# Minibinder substitutions against an Opisthorchis MD-2-related protein

The target is an MD-2-related lipid-recognition domain-containing protein from Opisthorchis.

Target sequence: MRVPHSLLLFTSVSLFVNAGTVRYTDCGSSVTVHSVAVEPCYGTPCSLSRGSTATTQISFQADQHAGSGGKAEVSGIVGGFSVPVKLDSPQICGHVQPKCPLQSGQWYTYTKAMYIDPSYSPMQLSVRWVLKDSYGGQMVCVEIPVQLV

Starting binder: QFEFDFDLSNYDDPEEYLRRLERYIEELQRRRAAASSDDDASEIDQRLQAAQAARQLLMFYIKQEEQSQ

Backbone model:
């Protein structure tokens, strides 16, 4: 009988650790960012379909400056150009779990779905998410390379 | 040679920024037509691809701002 316990443990960790989680660049977060996820995500960089919705999740640990939470901002970064992307509901509160107010030392997951307009051409860019505190300070800054298909 | 500020946050008027970006693209196209080496042409082509992608993003942003007014 050949049933290596190492294989079961190895398979469980390898197959499910990367579900939805993506590589990102930290662009100046003042708090600890633990993970970024994009769903759906196909490949590296994530291939995102035009005409579909992509959901981003950012897990971070709030600090003493977070307060009631501020606004999220999104930009498209391509070839050094930084172009803002409009968010319909930019307030962080209403999009985090657990609910606001943000308490120092607590872990939060920010979640936001965004529709990708089908009129875009295929392109590769980085999507920058900035989550600001109630004073306009930068709590989270992450850049996620993506390919629009 | 036309210089360009790549950061939209320096402008209060996205439509003026778009006009500047379109003039920048036109200048790059003129330089591309005049390019005499493969290295120069490749560098200009990379910049053009980025500028045209930025133009698409900016046009969509402007359209969304108009629809929310």
């Amino acid at each position: 009988m050949r049933v290596p316990h190492s294989l079961l443990l190895f398979t469980s960790v390898s197959l499910f650790v990367n579900a939805g989680t993506v590589r990102y660049t930290d662009c100046g977060s003042s708090v600890t960012v633990h993970s970024v996820a994009v769903e759906p995500c196909y490949g590296t960089p994530c291939s995102l379909s035009r005409g579909s919705t992509a959901t981003t999740q950012i897990s971070f640990q709030a600090d003493q400056h977070a307060g009631s939470g501020g606004k999220a901002e999104v930009s498209g970064i391509v070839g050094g150009f930084s172009v803002p992307v409009k968010l319909d509901s930019p307030q962080i509160c209403g999009h985090v779990q657990p609910k606001c107010p943000l308490q120092s030392g607590q872990w939060y997951t920010y979640t936001k779905a965004m529709y990708i307009d089908p009129s875009y051409s295929p392109m590769q860019l980085s999507v920058r998410w900035v989550l600001k505190d109630s004073y306009g300070g930068q709590m989270v800054c992450v850049e996620i390379p993506v390919q629009l298909v | 040679q036309f210089e360009f500020d790549f950061d939209l946050s320096n402008y209060d008027d996205p439509e003026e920024y778009l006009r500047r970006l379109e003039r920048y693209i036109e200048e790059l196209q003129r330089r591309r037509a005049a390019a005499s080496s493969d290295d120069d042409a490749s560098e200009i082509d990379q910049r053009l691809q980025a500028a045209q992608a930025a133009r698409q993003l900016l046009m969509f942003y402007i359209k969304q701002e108009e629809q929310s007014q």

All structures and binding effects here come from computation, and none has been measured.

## Candidate 1: S36G and Q56N

Together, S36G and Q56N leave the predicted stability of the complex about unchanged. Binder position 36 lies in a loop with no lasting target contact. In helix 2, Q56 hydrogen-bonds to target S121, while the shorter N56 bonds to the backbones of S119 and S121 and rests against Y120. Either amide seems to suit this polar loop. The starting binder remains the reference.

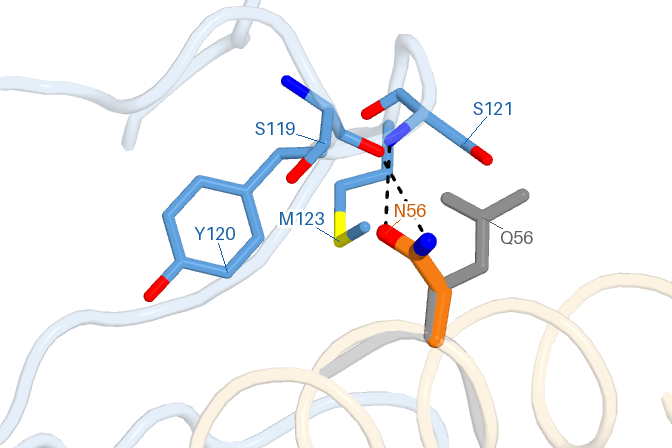
Q56N beside target S119, Y120, S121 and M123, with the old side chain gray, the new one orange and target residues blue. In every panel, a dashed line is a polar contact in that particular model; the text goes by what most predictions agree on, which may be fewer bonds.

## Candidate 2: Y24E and A54E

Y24E with A54E is predicted to destabilize the complex severely. In the reference, binder Y24 in helix 1 and A54 in helix 2 both lie against target F81. The candidate has no reliable bound model, so its contacts are unknown. Placing carboxylates around a nonpolar ring is a plausible cause, since burying charge is costly. Both are dropped.

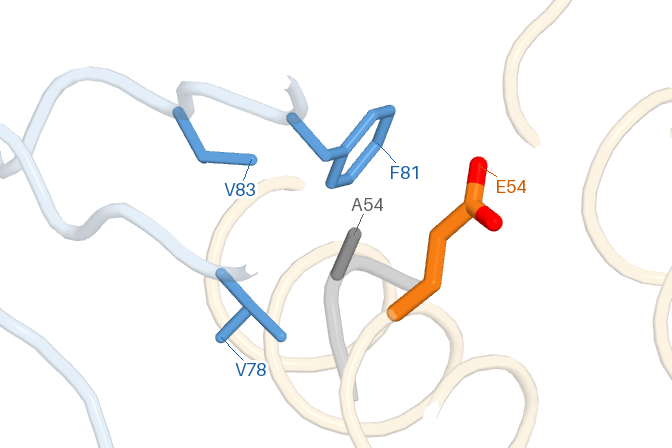
A54E near target V78, F81 and V83.

## Candidate 3: F4Y and Y61N

The pair F4Y and Y61N is predicted to destabilize the complex greatly, and no dependable binding arrangement emerges. Binder F4, in the N-terminal loop, normally touches target F81, while Y61 in helix 2 covers target P84, V85 and K86. Asparagine probably cannot replace that broad aromatic surface, though the added hydroxyl at position 4 may also matter. The reference stands.

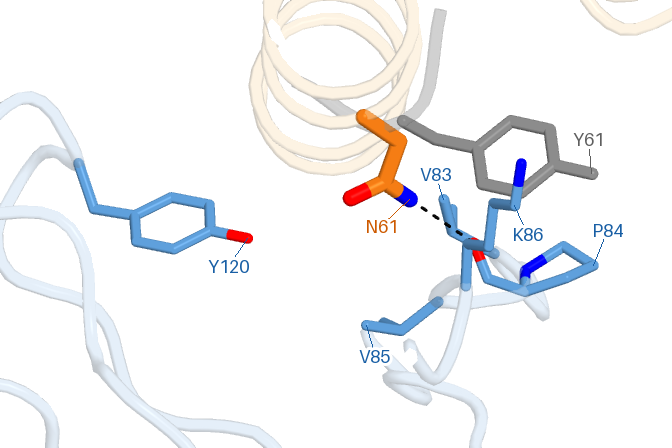
Y61N with target V83, P84, V85, K86 and Y120.

## Candidate 4: A54T and F60H

With A54T and F60H, the prediction is a strongly destabilized complex. Binder T54 still meets target F81, and H60 in helix 2 still meets D117 and Y120. Elsewhere, binder F6 loses its backbone hydrogen bond to target S82, A50 leaves F81 and Y61 leaves V85. The branched threonine may crowd F81, or histidine may be too polar for its site. Neither is kept.

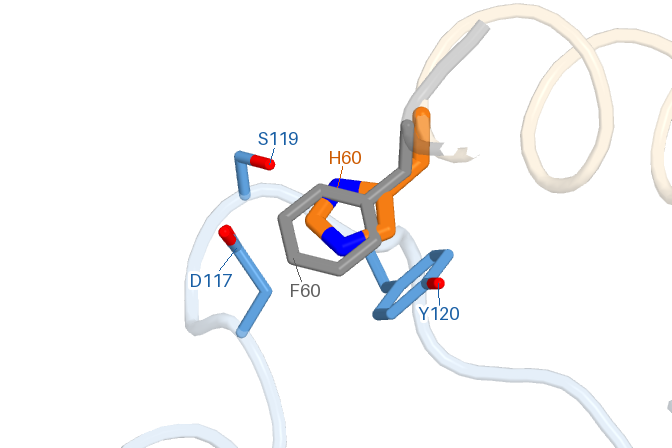
F60H next to target D117, S119 and Y120.

## Candidate 5: F60A and Y61K

Combining F60A and Y61K is predicted to destabilize the complex sharply, leaving no trustworthy bound structure. Helix 2 gives up the rings that cover target D117 and Y120 on one side and P84 to K86 on the other. The new lysine could also repel target K86. The starting binder is still the reference.

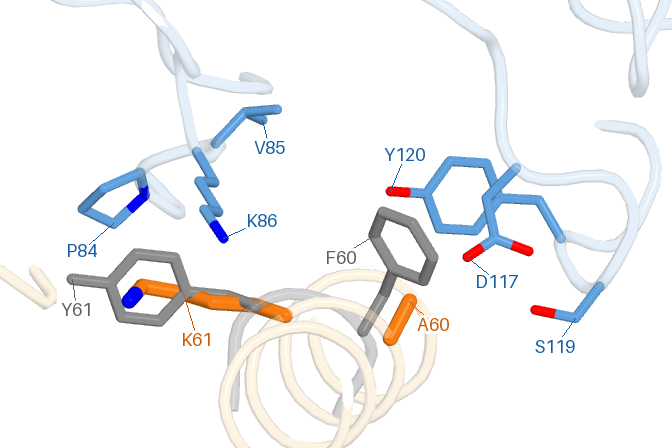
Y61K and F60A with target P84, V85, K86, D117, S119 and Y120.

## Candidate 6: L8F and A50N

L8F plus A50N is predicted to stabilize the complex. In the binder's N-terminal loop, F8 keeps the contact with target P84 and adds a backbone hydrogen bond to S82, which may secure the loop along that strand. In helix 2, position 50 shifts from target F81 to G79. Either change could be responsible, and both enter the reference.

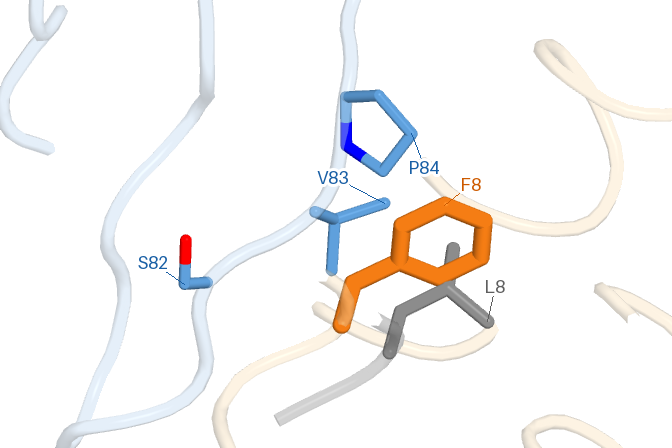
L8F alongside target S82, V83 and P84.

## Candidate 7: F8A and K63R

F8A and K63R are together predicted to stabilize the complex further. Binder A8 loses target P84 but keeps the backbone bond to S82, suggesting that a large side chain is unnecessary here. In helix 2, K63 has no persistent contact, whereas R63 grazes target D117 and S119. Binder L57 also regains its starting contacts with target G76 and L125. This becomes the reference.

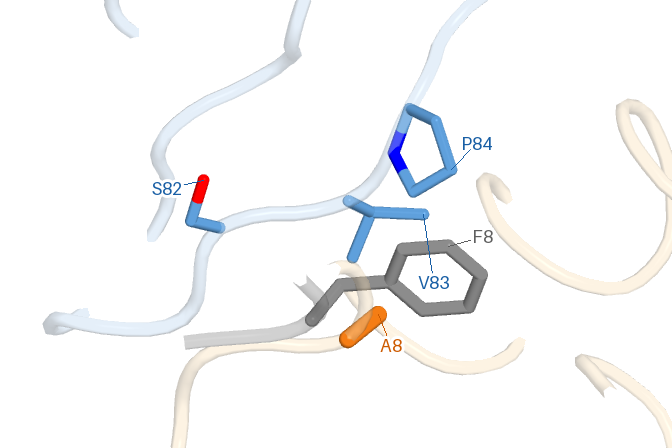
F8A alongside target S82, V83 and P84.

## Candidate 8: A53N and Q56N

Predicted stability hardly moves with A53N and Q56N. In helix 2, N53 keeps the contact with target V78 and reaches M123. Binder N56 retains the bonds to target S121, adds one to the S119 backbone and also touches M123. The extra contacts bring no evident benefit, so the reference is retained.

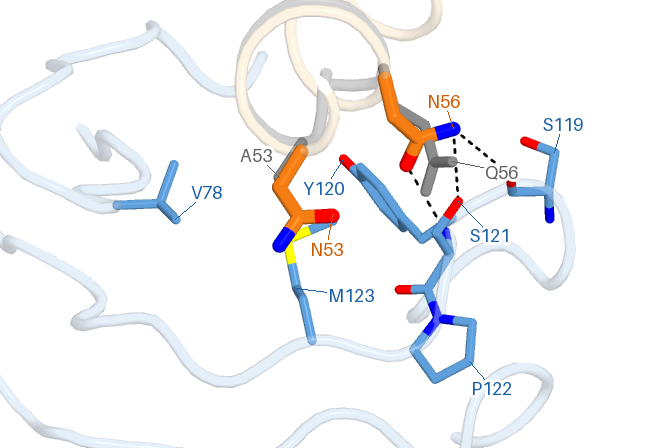
Q56N and A53N with target V78, S119, Y120, S121, P122 and M123.

## Candidate 9: F6M and F60V

The substitutions F6M and F60V are predicted to stabilize the complex. Binder M6 preserves the loop's contacts with target G80 and F81 and its backbone bond to S82, while V60 still meets D117 and Y120. Neither site appears to need a ring, and smaller nonpolar groups may let the partners settle together. Binder N50 now reaches target F81, and Q56 gains M123 and trades a bond with S121 for one with the S119 backbone. Both substitutions join the reference.

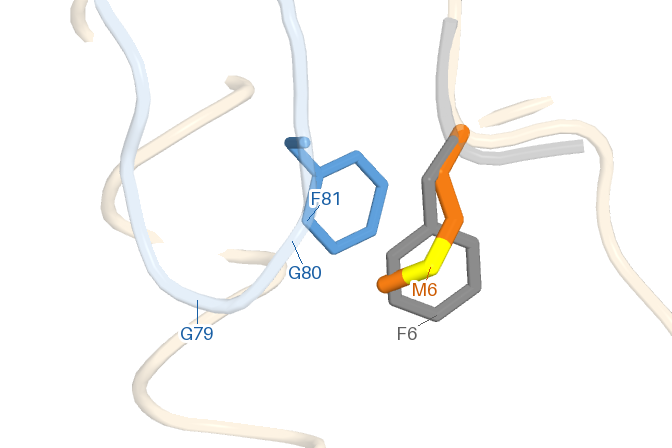
F6M beside target G79, G80 and F81.

## Candidate 10: F4V and Q49R

F4V with Q49R is predicted to destabilize the complex. Binder F4 sits against target F81, but the shorter valine only brushes it. Position 49 in helix 2 makes no sustained contact as either residue, so reduced cover of F81 is the likelier explanation. The reference stays.

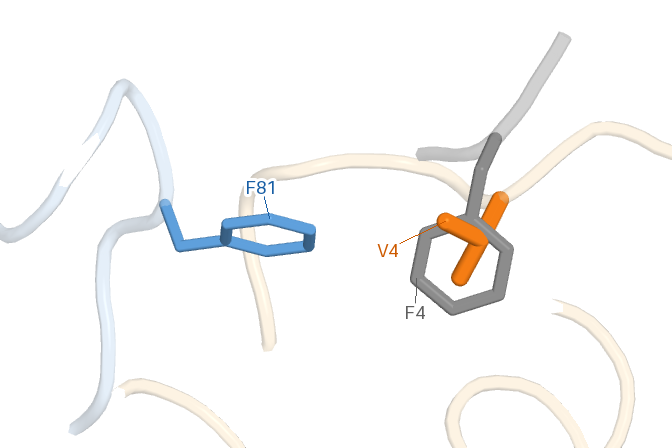
F4V near target F81.

## Candidate 11: Y17V and R63Q

Introducing Y17V and R63Q is predicted to destabilize the complex. Helix 1 loses the faint contact of Y17 with target F81. In the current reference, R63 hydrogen-bonds to target S119, which Q63 only skims. The binder's loop also appears to shift: Y11 engages target S82 and P84, while M6 and A8 lose their backbone bonds to S82. Any of these losses could contribute, and the pair is dropped.

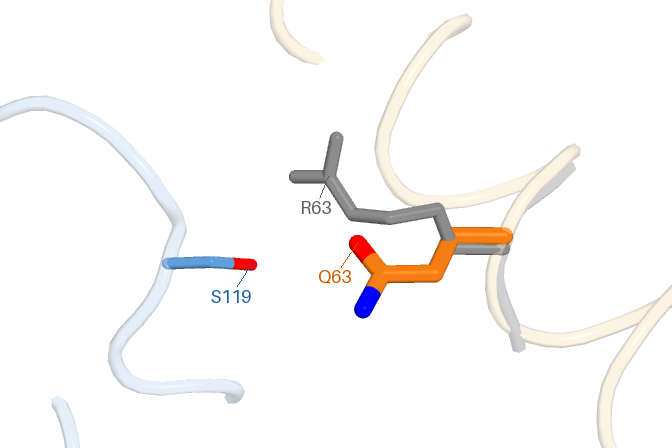
R63Q near target S119.

## Candidate 12: D38G and Q56N

D38G and Q56N have little net effect on predicted stability. Binder position 38 in helix 2 has no regular target contact either way. N56 reproduces the interactions of Q56 with the target's S119 to M123 segment and adds a bond to S121, again suggesting interchangeable amides. The reference carries on.

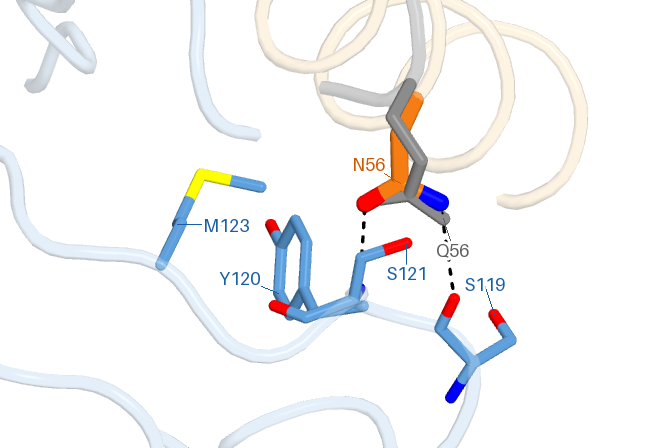
Q56N beside target S119, Y120, S121 and M123.

## Candidate 13: A33G and A53N

For A33G with A53N, the complex is predicted to be about as stable as before. Binder position 33 in helix 1 stays out of the interface. N53 touches target M123 as well as V78, but binder Q56 loses M123, so the contact essentially passes between neighbors. Neither substitution is adopted.

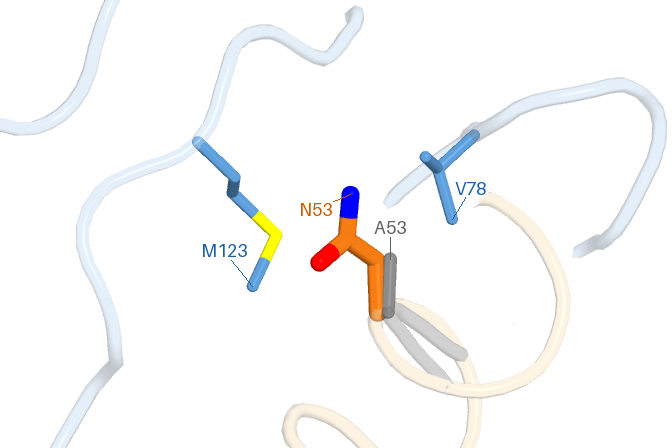
A53N with target V78 and M123.

## Candidate 14: N50Y and A53F

N50Y and A53F come out roughly neutral for predicted stability. Binder Y50 adds target V78, and F53 spreads from V78 to Y120, S121, M123, L125 and L148. Meanwhile, binder Q56 loses its bond to the target S119 backbone and its packing with S121 and M123, though it gains a bond to S121. That rearrangement may offset the added nonpolar surface. The reference holds.

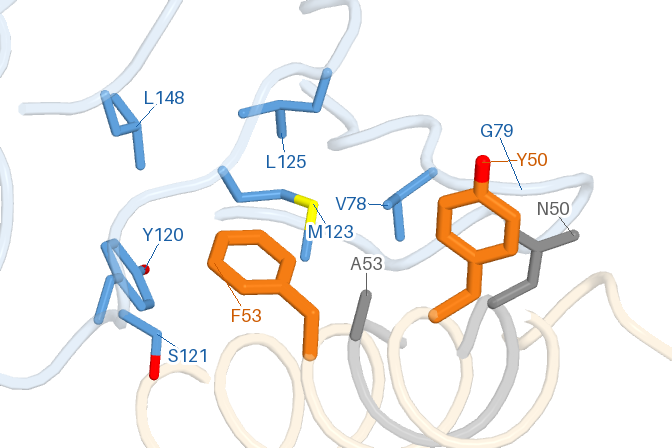
A53F and N50Y among target V78, G79, Y120, S121, M123, L125 and L148.

## Candidate 15: N50H and Q64Y

The pair N50H and Q64Y is predicted neither to stabilize nor to destabilize the complex appreciably. Binder H50 meets target G79 and F81, as N50 does. Late in helix 2, Y64 keeps the contact with target K86 and the hydrogen bond to D117, and also leans against D117. Binder Q56 loses M123 and its S119 bond. Both substituted sites seem tolerant, and the reference is unchanged.

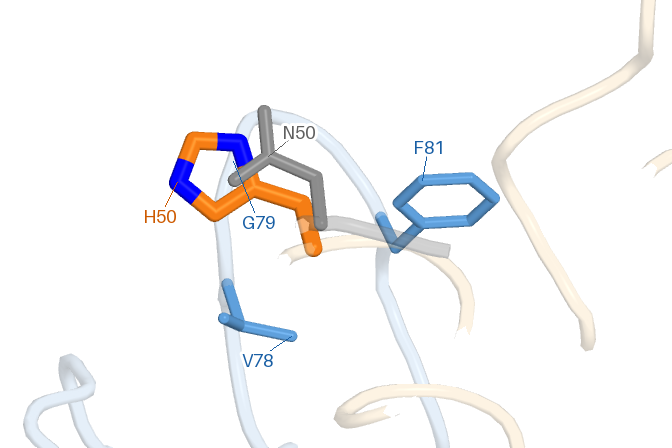
N50H near target V78, G79 and F81.

## Candidate 16: L21I and L57M

L21I together with L57M is predicted to destabilize the complex. Binder I21 in helix 1 still touches target F81, and M57 in helix 2 keeps G76, V83, Y120, M123 and L125, so these contacts do not explain the result. Elsewhere, binder N50 leaves F81, and M6 and A8 lose their backbone bonds to target S82 as Y11 and Y17 bond to it instead. Altered side-chain shape may displace the loop. Both are dropped.

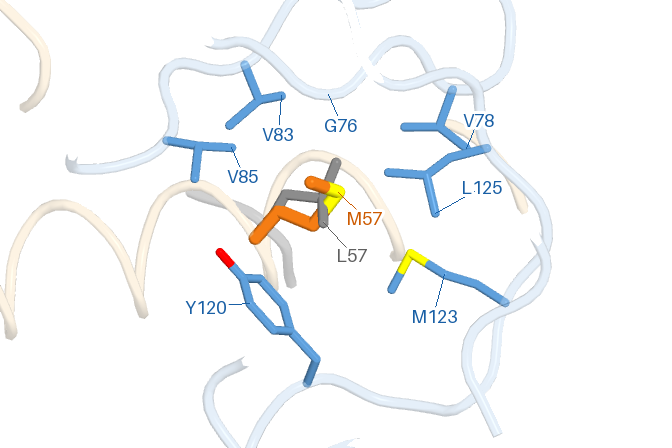
L57M among target G76, V78, V83, V85, Y120, M123 and L125.

## Final design

Candidate 9 is the best overall. It carries F6M, L8A, A50N, F60V and K63R, and is predicted to form a far more stable complex than the starting binder, with a confidently modelled interface.

Final binder: QFEFDMDASNYDDPEEYLRRLERYIEELQRRRAAASSDDDASEIDQRLQNAQAARQLLMVYIRQEEQSQ

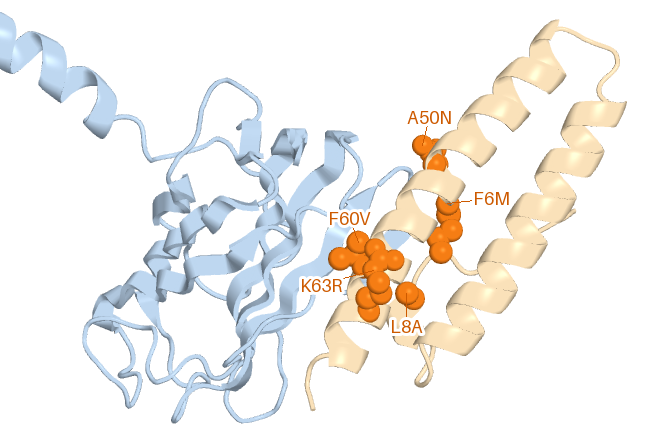
The final complex, with the target pale blue, the binder pale orange and side chains that differ from the start as orange spheres.

## What the target wants

Because substitutions come in pairs, preferences at single positions are inferences. The predictions favor a largely nonpolar enclosure for target F81, built from binder F4, M6, L21, Y24, A51 and A54. They favor keeping phenylalanine at 4 and alanine at 54, and avoiding charge around this ring.

They also favor backbone hydrogen bonds from binder positions 6 and 8 to target S82, for which methionine and alanine suffice. Every modelled candidate that loses such a bond fares worse.

Along helix 2, the favored pattern is leucine at 57 against the patch around target V83, M123 and L125, a nonpolar residue such as valine at 60, and tyrosine at 61 across P84 to K86. Both candidates replacing Y61 fare far worse. At the polar edge, the predictions support an amide at 56 and arginine at 63 for the target's S119 to S121 loop, with a hydrogen-bonding residue at 64 for D117. Binder E65 forms a salt bridge with target K86 and S68 hydrogen-bonds to it, though neither is tested. Positions 50 and 53 accept varied side chains, but extra bulk there brings no predicted gain in binding.